# Fitting a minibinder to the helical face of Prp

The ribosomal processing cysteine protease Prp from Acholeplasmataceae presented a mostly helical site in which leucine, isoleucine and valine lay among serine, threonine and asparagine. The chemical problem was to cover the oily side chains without stranding their polar neighbors, which give up hydrogen bonds to water when buried. All structures and binding outcomes here were computed, and none was measured in an assay.

Target sequence: MIKYQVLKKNDSITHVSVNGHALYDRSGKDIVCASVSTAIIVTVNALEALGQNQTIDFVIEEGNFKLDVKNSNDIVNGLLNNLEYTLDELKKQYPKYIKNQKER

Starting binder, 84 residues: SKSEEELLREALIAQKAAVAAAEGGDMEEQVRRVMEEARRYGVSLESVVRNLERTLRQLERRGIHPRAIEELRRLIEELKKEMS

Backbone model:
């Protein structure tokens, strides 16, 4: 199972985490893991390309993604809101394999 | 020079396309969706392809999900055909 969490302050995302493995198929064939990993990587690449290296901190490891927002702005919020939307849509398609860990 | 809004829009179109490619499916439909979104928002296919190529390099560098890498390569190749 993949678990993701999005934390917000004043409608701005401050933290995103994604942890675990979908176990939908074997490693290398697991389209659920591939889609989630691609969504994470494309988001981080866009943040870097748009000059956000100093406004965020992140760690990407196998089965573990964490991102914290140091300084919010429209670019950071736009990209992270899109990541949340993408994860929500993937959860709708693969509800047995992806779970939203609401802010608790 | 491009505004932050234009740069963000280009990135978002590319991000949606990359995730769809990683899921697999009909490549011809994926190409049509990218072209329609680019046209709708006034974004060049060249800009979208540049963003996708950046994503592909990062996927390759991390060496994970070879199917996603191959599907993204295919998408990029097909989009480049539409640029000529």
């Amino acid at each position: 199972m993949i678990k993701y969490q999005v934390l917000k302050k004043n409608d701005s995302i401050t933290h995103v985490s994604v942890n675990g493995h979908a176990l939908y198929d074997r490693s290398g064939k697991d389209i659920v893991c591939a889609s989630v990993s691609t969504a994470i990587i494309v988001t981080v690449n866009a943040l870097e390309a748009l000059g956000q290296n100093q406004t965020i901190d992140f760690v990407i490891e196998e089965g573990n993604f964490k991102l914290d927002v140091k300084n919010s702005n429209d670019i950071v919020n736009g990209l992270l809101n899109n990541l949340e939307y993408t994860l929500d849509e993937l959860k709708k398609q693969y509800p047995k394999y992806i779970k939203n860990q609401k802010e608790r | 020079s491009k505004s932050e809004e234009e740069l963000l829009r280009e990135a978002l179109i590319a991000q949606k396309a990359a995730v769809a490619a990683a899921e697999g499916g009909d490549m011809e439909e994926q190409v049509r969706r990218v072209m329609e979104e680019a046209r709708r928002y006034g974004v060049s296919l060249e800009s979208v392809v540049r963003n996708l190529e950046r994503t592909l390099r990062q996927l390759e560098r991390r060496g994970i999900h070879p199917r996603a890498i191959e599907e993204l390569r295919r998408l990029i190749e097909e989009l480049k055909k539409e640029m000529s």

The binder approached mainly through helices 1 and 3 and the loop leading into helix 4. Each candidate made changes to the best design so far, initially this starting binder.

## 1. Glu4Ala + Ala18Tyr

The predicted affinity conferred by Glu4Ala + Ala18Tyr trailed far behind that of the starting design. In helix 1, Glu4 had rested on target Ile75, while Ala18 just grazed target Thr38 and Val42. Tyrosine may have been too large for that gap, but no reliable bound arrangement emerged to show which change mattered.

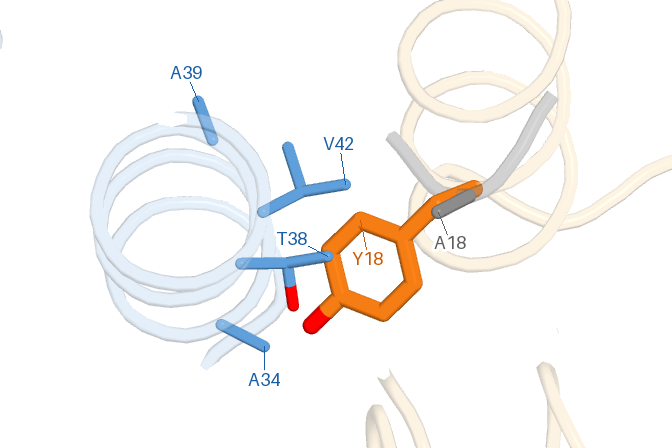
Ala18Tyr is overlaid on the earlier design's pose near target Ala34, Thr38, Ala39 and Val42, with the old side chain gray, the new one orange and target residues blue. In every panel, a dashed line is a polar contact in that particular model; the discussion ignores those that don't recur across predictions.

## 2. Gln15Asn + Glu23Leu

Against the target, the Gln15Asn + Glu23Leu variant was predicted to perform far better than the starting design. In helix 1, the shorter Asn15 kept glutamine's packing and hydrogen bond to the backbone of target Val42, but lost the bond to Thr43. Glu23 had touched target Leu90, whereas leucine also reached Ser35 and Tyr94. Broader packing plausibly helped, though neither change was tested alone. Both were carried forward.

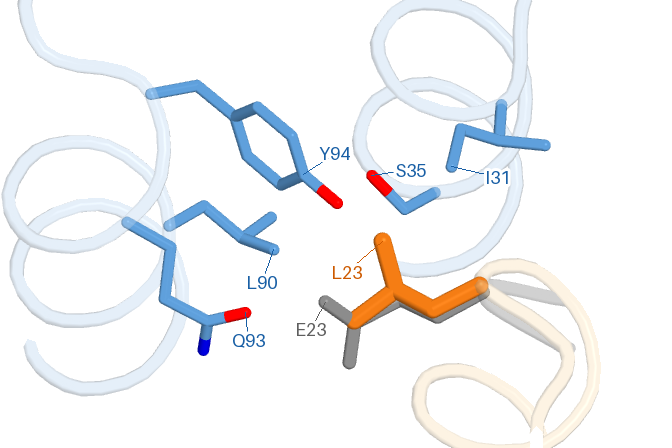
Glu23Leu is shown with target Ser35, Leu90 and Tyr94.

## 3. Glu4Val + Leu12Met

The bottom line on Glu4Val + Leu12Met was poorer predicted binding than the best design so far. Val4 settled on target Ile75, which glutamate had by then only brushed. Further along helix 1, Met12 lay against target Asn82, as leucine had. These contacts did not explain the loss.

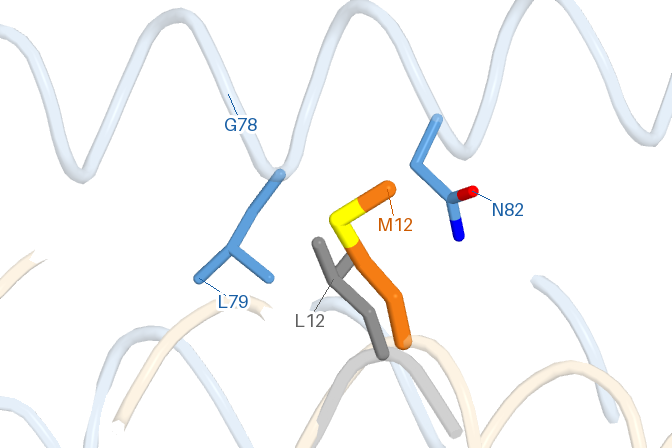
Leu12Met is shown with target Gly78, Leu79 and Asn82.

## 4. Leu8Tyr + Asn15Asp

The sequence containing Leu8Tyr + Asn15Asp was predicted to bind much more loosely. Leu8, in helix 1, had nestled among target Leu50, Ile75 and Leu79. Tyrosine kept Leu79 and hydrogen-bonded to the backbone of Gly78, but left the other two, perhaps fitting this oily patch poorly. Asp15, lacking an amide donor, lost the hydrogen bond to target Val42.

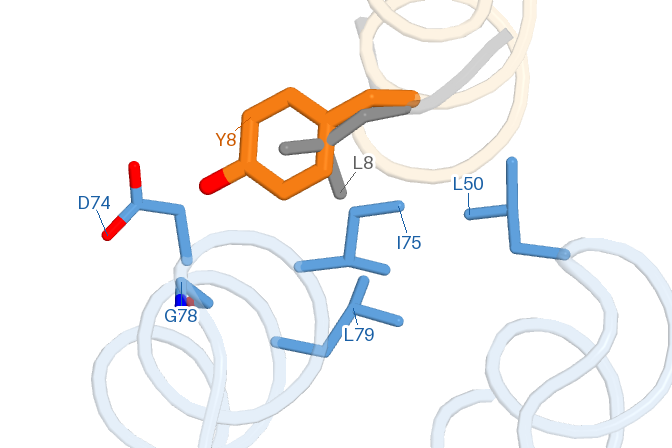
Leu8Tyr is shown with target Leu50, Ile75, Gly78 and Leu79.

## 5. Pro66Gln + Ala68Leu

The modelled complex with the Pro66Gln + Ala68Leu variant held less tightly than that of the best design so far. At the start of helix 4, Gln66 lost proline's contact with target Gly28. Leu68 reached target Thr38, where alanine had only skimmed Ala34. Nearby, binder Arg62 and His65 lost contact with target Ile41 and Cys33, respectively, suggesting that this region had shifted.

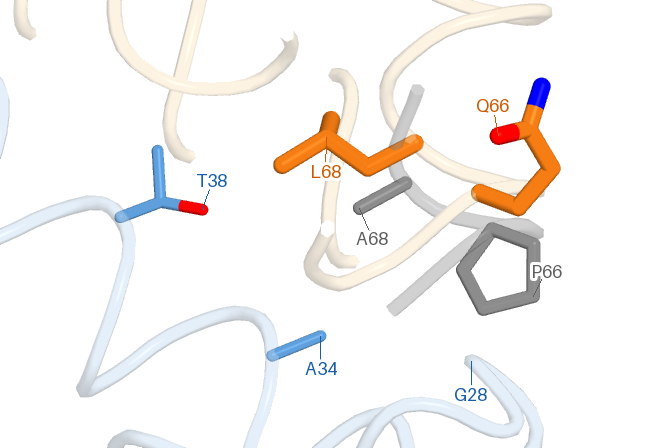
Pro66Gln and Ala68Leu are shown with target Gly28, Ala34 and Thr38.

## 6. Leu8Ile + Asn15Val

Applied to the best design so far, Leu8Ile + Asn15Val strongly disfavored predicted binding. Ile8 kept target Ile75 but lost Leu50 and Leu79. Val15 still touched target Val42, without asparagine's hydrogen bond. Both new side chains branch close to the backbone, which may have suited helix 1 poorly.

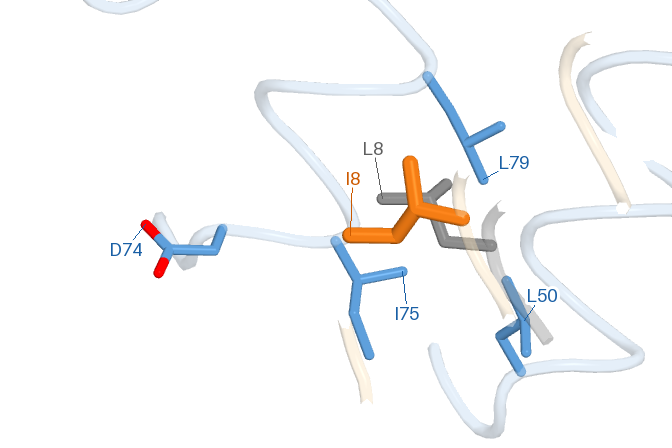
Leu8Ile is shown with target Leu50, Ile75 and Leu79.

## 7. Gln58Asp + Met83Leu

The computed affinity conferred by Gln58Asp + Met83Leu exceeded that of the best design so far. In helix 3, Gln58 had hardly touched target Ile41 and Asn45. Aspartate packed against Asn45 and hydrogen-bonded to it, a natural pairing of carboxylate and amide. Binder Leu12 also gained target Leu79. Position 83, in helix 4, made no lasting target contact with either side chain, though an indirect contribution remained possible. Both changes were kept.

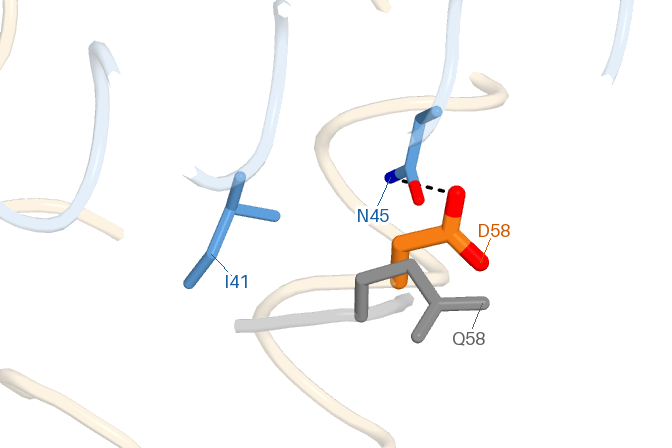
Gln58Asp is shown with target Ile41 and Asn45.

## 8. Glu4Trp + Arg67Ser

The Glu4Trp + Arg67Ser variant performed worse in the predictions than the best design so far. Trp4 covered target Asp74 as well as glutamate's partner, Ile75. In helix 4, Ser67 gave up arginine's faint contact with target Gly28 and Ile31. Covering a carboxylate with a large ring may have been costly, but the cause was not isolated.

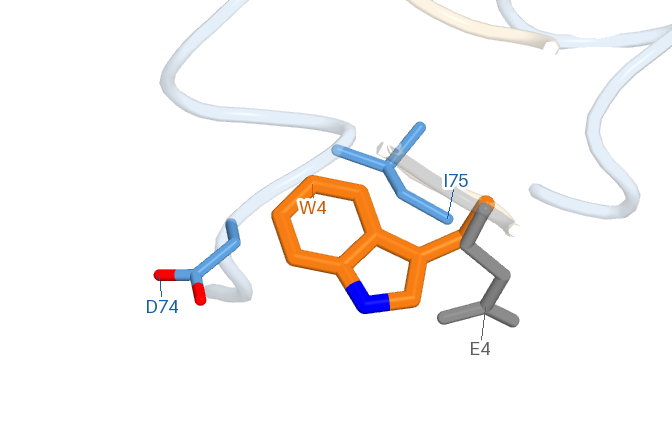
Glu4Trp is shown with target Asp74 and Ile75.

## 9. Leu7Phe + His65Phe

For Leu7Phe + His65Phe, the verdict was much poorer predicted binding. In helix 1, Phe7 added target Ala49 to leucine's contact with Leu50. In the loop, Phe65 stayed against target Cys33 and Ala34 but could not reproduce histidine's hydrogen bond to Ser37. Covering that hydroxyl without a partner was a plausible penalty. Binder Asp58 also lost its packing against target Asn45.

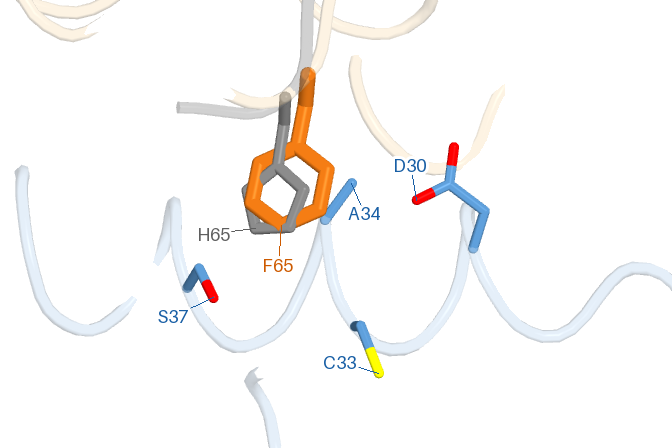
His65Phe is shown with target Cys33, Ala34 and Ser37.

## 10. Leu12Ser + Leu23Lys

The sequence containing Leu12Ser + Leu23Lys bound far more loosely in the model. Leu12 had covered target Leu79 and Asn82, whereas the small serine scarcely reached Asn82. Lys23 kept target Leu90 and hydrogen-bonded to Gln93, but abandoned Ser35 and Tyr94. Lost packing at either position could have been responsible.

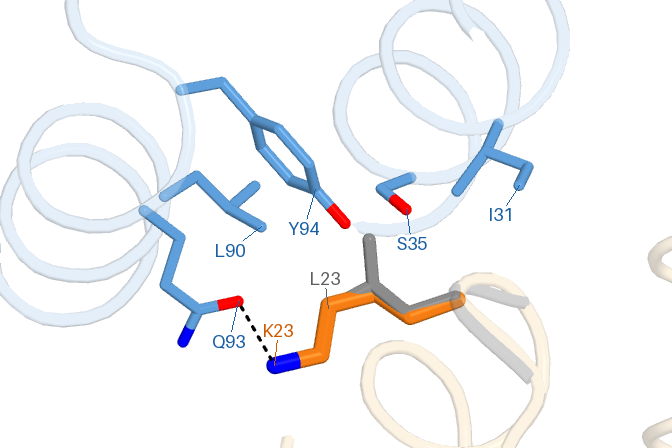
Leu23Lys is shown with target Ser35, Leu90, Gln93 and Tyr94.

## 11. Leu7Asn + Ala22Pro

The complex with the Leu7Asn + Ala22Pro variant was predicted to be less tight than that of the best design so far. Asn7 still met target Leu50, now offering a polar amide to a hydrocarbon. Pro22 traded alanine's contacts with target Ser35 and Thr38 for Ala34. Proline lacks a backbone NH and may have distorted helix 1, consistent with the new contacts made by binder Val19 and Leu23.

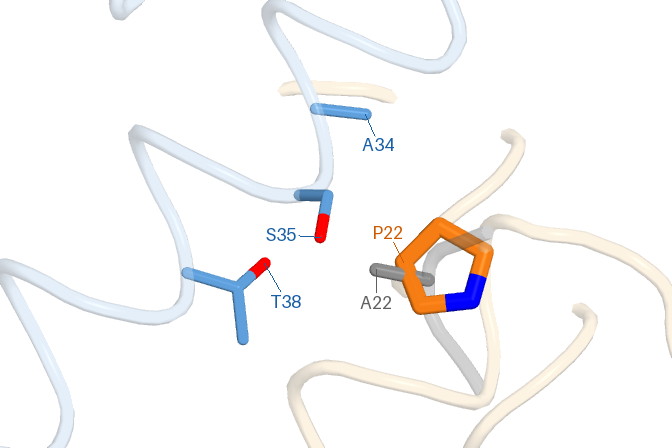
Ala22Pro is shown with target Ala34, Ser35 and Thr38.

## 12. Leu8Trp + Asp58Gln

Introducing Leu8Trp + Asp58Gln heavily disfavored computed binding. Leu8 had been resting on target Leu79, and tryptophan spread over Leu50, Ile75 and Gly78 too. However, binder Leu12 lost target Leu79, and binder Ala22 lost target Thr38, as though the ring had nudged helix 1 aside. Gln58 retained the hydrogen bond to target Asn45, so that bond could not account for the difference.

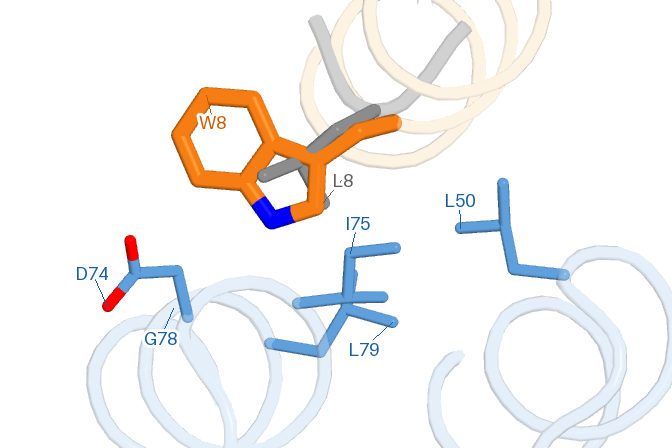
Leu8Trp is shown with target Leu50, Ile75, Gly78 and Leu79.

## 13. Leu8Met + Asn15Met

The expected affinity conferred by Leu8Met + Asn15Met fell far short of that of the best design so far. Met8 kept target Leu79 and added Ile75. Met15 lay against target Val42 and Thr43 without asparagine's hydrogen bond. Ordering two flexible side chains may have cost more than their extra packing returned.

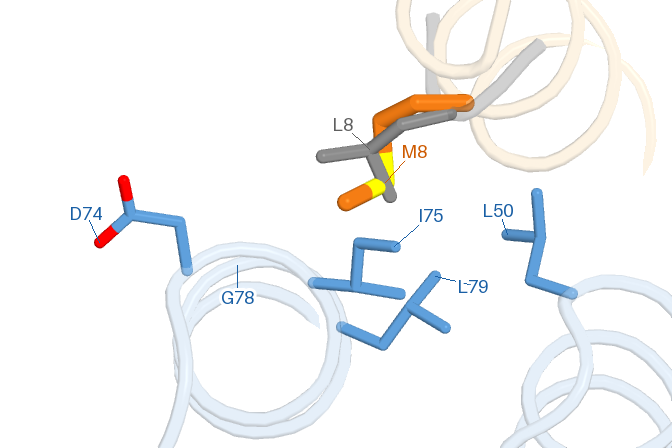
Leu8Met is shown with target Ile75 and Leu79.

## 14. Leu23Asp + Arg67His

The Leu23Asp + Arg67His variant was predicted to perform about on par with the best design so far, and was not retained. Asp23 left target Leu90 but hydrogen-bonded to Ser35, Gln93 and Tyr94, apparently compensating for leucine's packing. His67, like arginine, only grazed target Gly28 and Ile31.

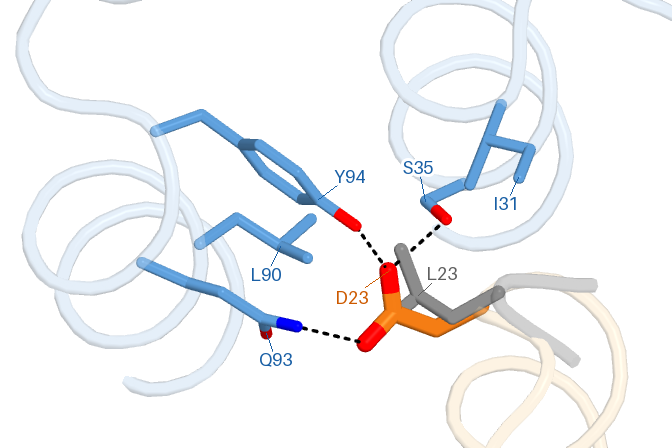
Leu23Asp is shown with target Ser35, Leu90, Gln93 and Tyr94.

## 15. Asn15Asp + Arg67His

With Asn15Asp + Arg67His, predicted binding was essentially unaffected, and the best design so far stood. Asp15 still packed against target Val42 without the backbone hydrogen bond, and His67 remained marginal. The bond therefore seemed dispensable, pointing to Leu8Tyr as the likelier cause of candidate 4's loss.

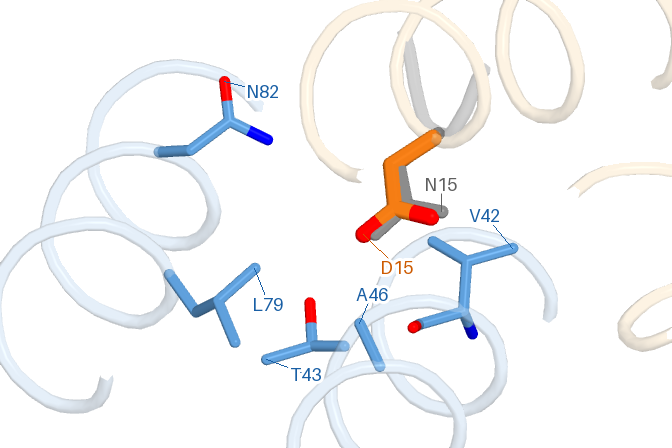
Asn15Asp is shown with target Val42 and Thr43.

## 16. Glu4Val + Leu12Glu

The sequence containing Glu4Val + Leu12Glu was expected to bind far more loosely. Val4 preserved the contact with target Ile75. Glu12 kept target Asn82 but lost Leu79, replacing hydrocarbon with charge beside an oily surface. Candidate 3, also carrying Val4, had suffered less with methionine here, suggesting a preference for nonpolar side chains, although its parent design differed.

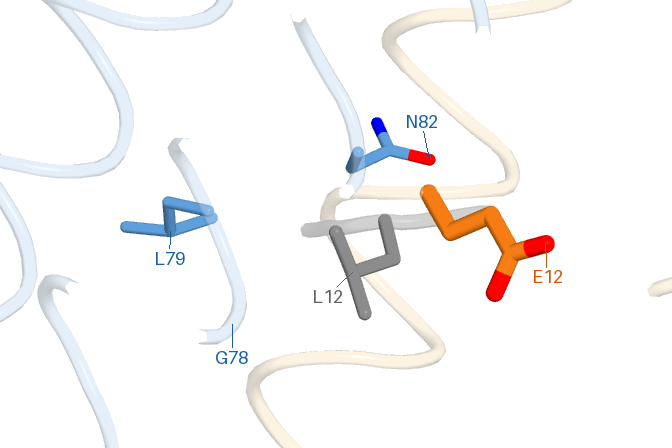
Leu12Glu is shown with target Gly78, Leu79 and Asn82.

## What this target wants from a binder

The best design overall was candidate 7, carrying Gln15Asn + Glu23Leu + Gln58Asp + Met83Leu. Its interface was confidently modelled, and its predicted binding was far better than the starting design's.

Final sequence: SKSEEELLREALIANKAAVAAALGGDMEEQVRRVMEEARRYGVSLESVVRNLERTLRDLERRGIHPRAIEELRRLIEELKKELS

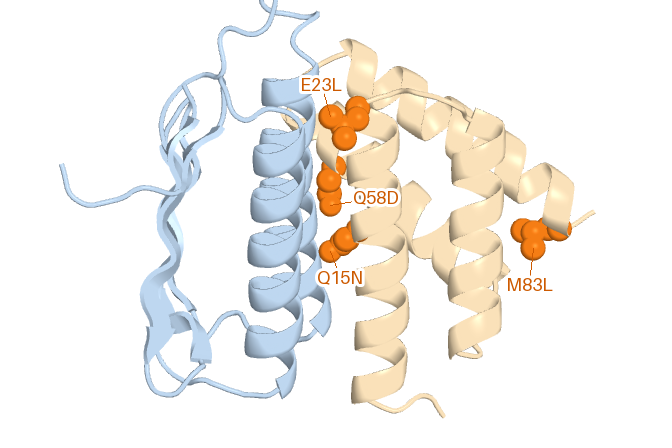
The final complex is shown with the target pale blue, the binder pale orange and the side chains that differ from the start as orange spheres.

Because changes came in pairs, preferences at single positions remained inferences. Along binder helix 1, the predictions favored leucines at 7, 8 and 12, facing target Leu50, Leu79 and Asn82. They also favored compact asparagine or aspartate at 15, against target Val42, and small alanines at 18 and 22. Position 23 accepted either leucine for packing or aspartate for hydrogen bonding near target Ser35 and Tyr94.

Elsewhere, the predictions favored binder Asp58 opposite target Asn45, and a loop side chain such as His65 that could hydrogen-bond to target Ser37. The remaining interface included binder Val19, Thr55, Leu59, Arg62 and Ile64, none of which was varied.

The predictions argued against replacing binder Leu8, putting polar residues at 12, introducing proline at 22 or removing it from 66. Every candidate that added tyrosine, phenylalanine or tryptophan also lost predicted affinity, even when it touched more of the target.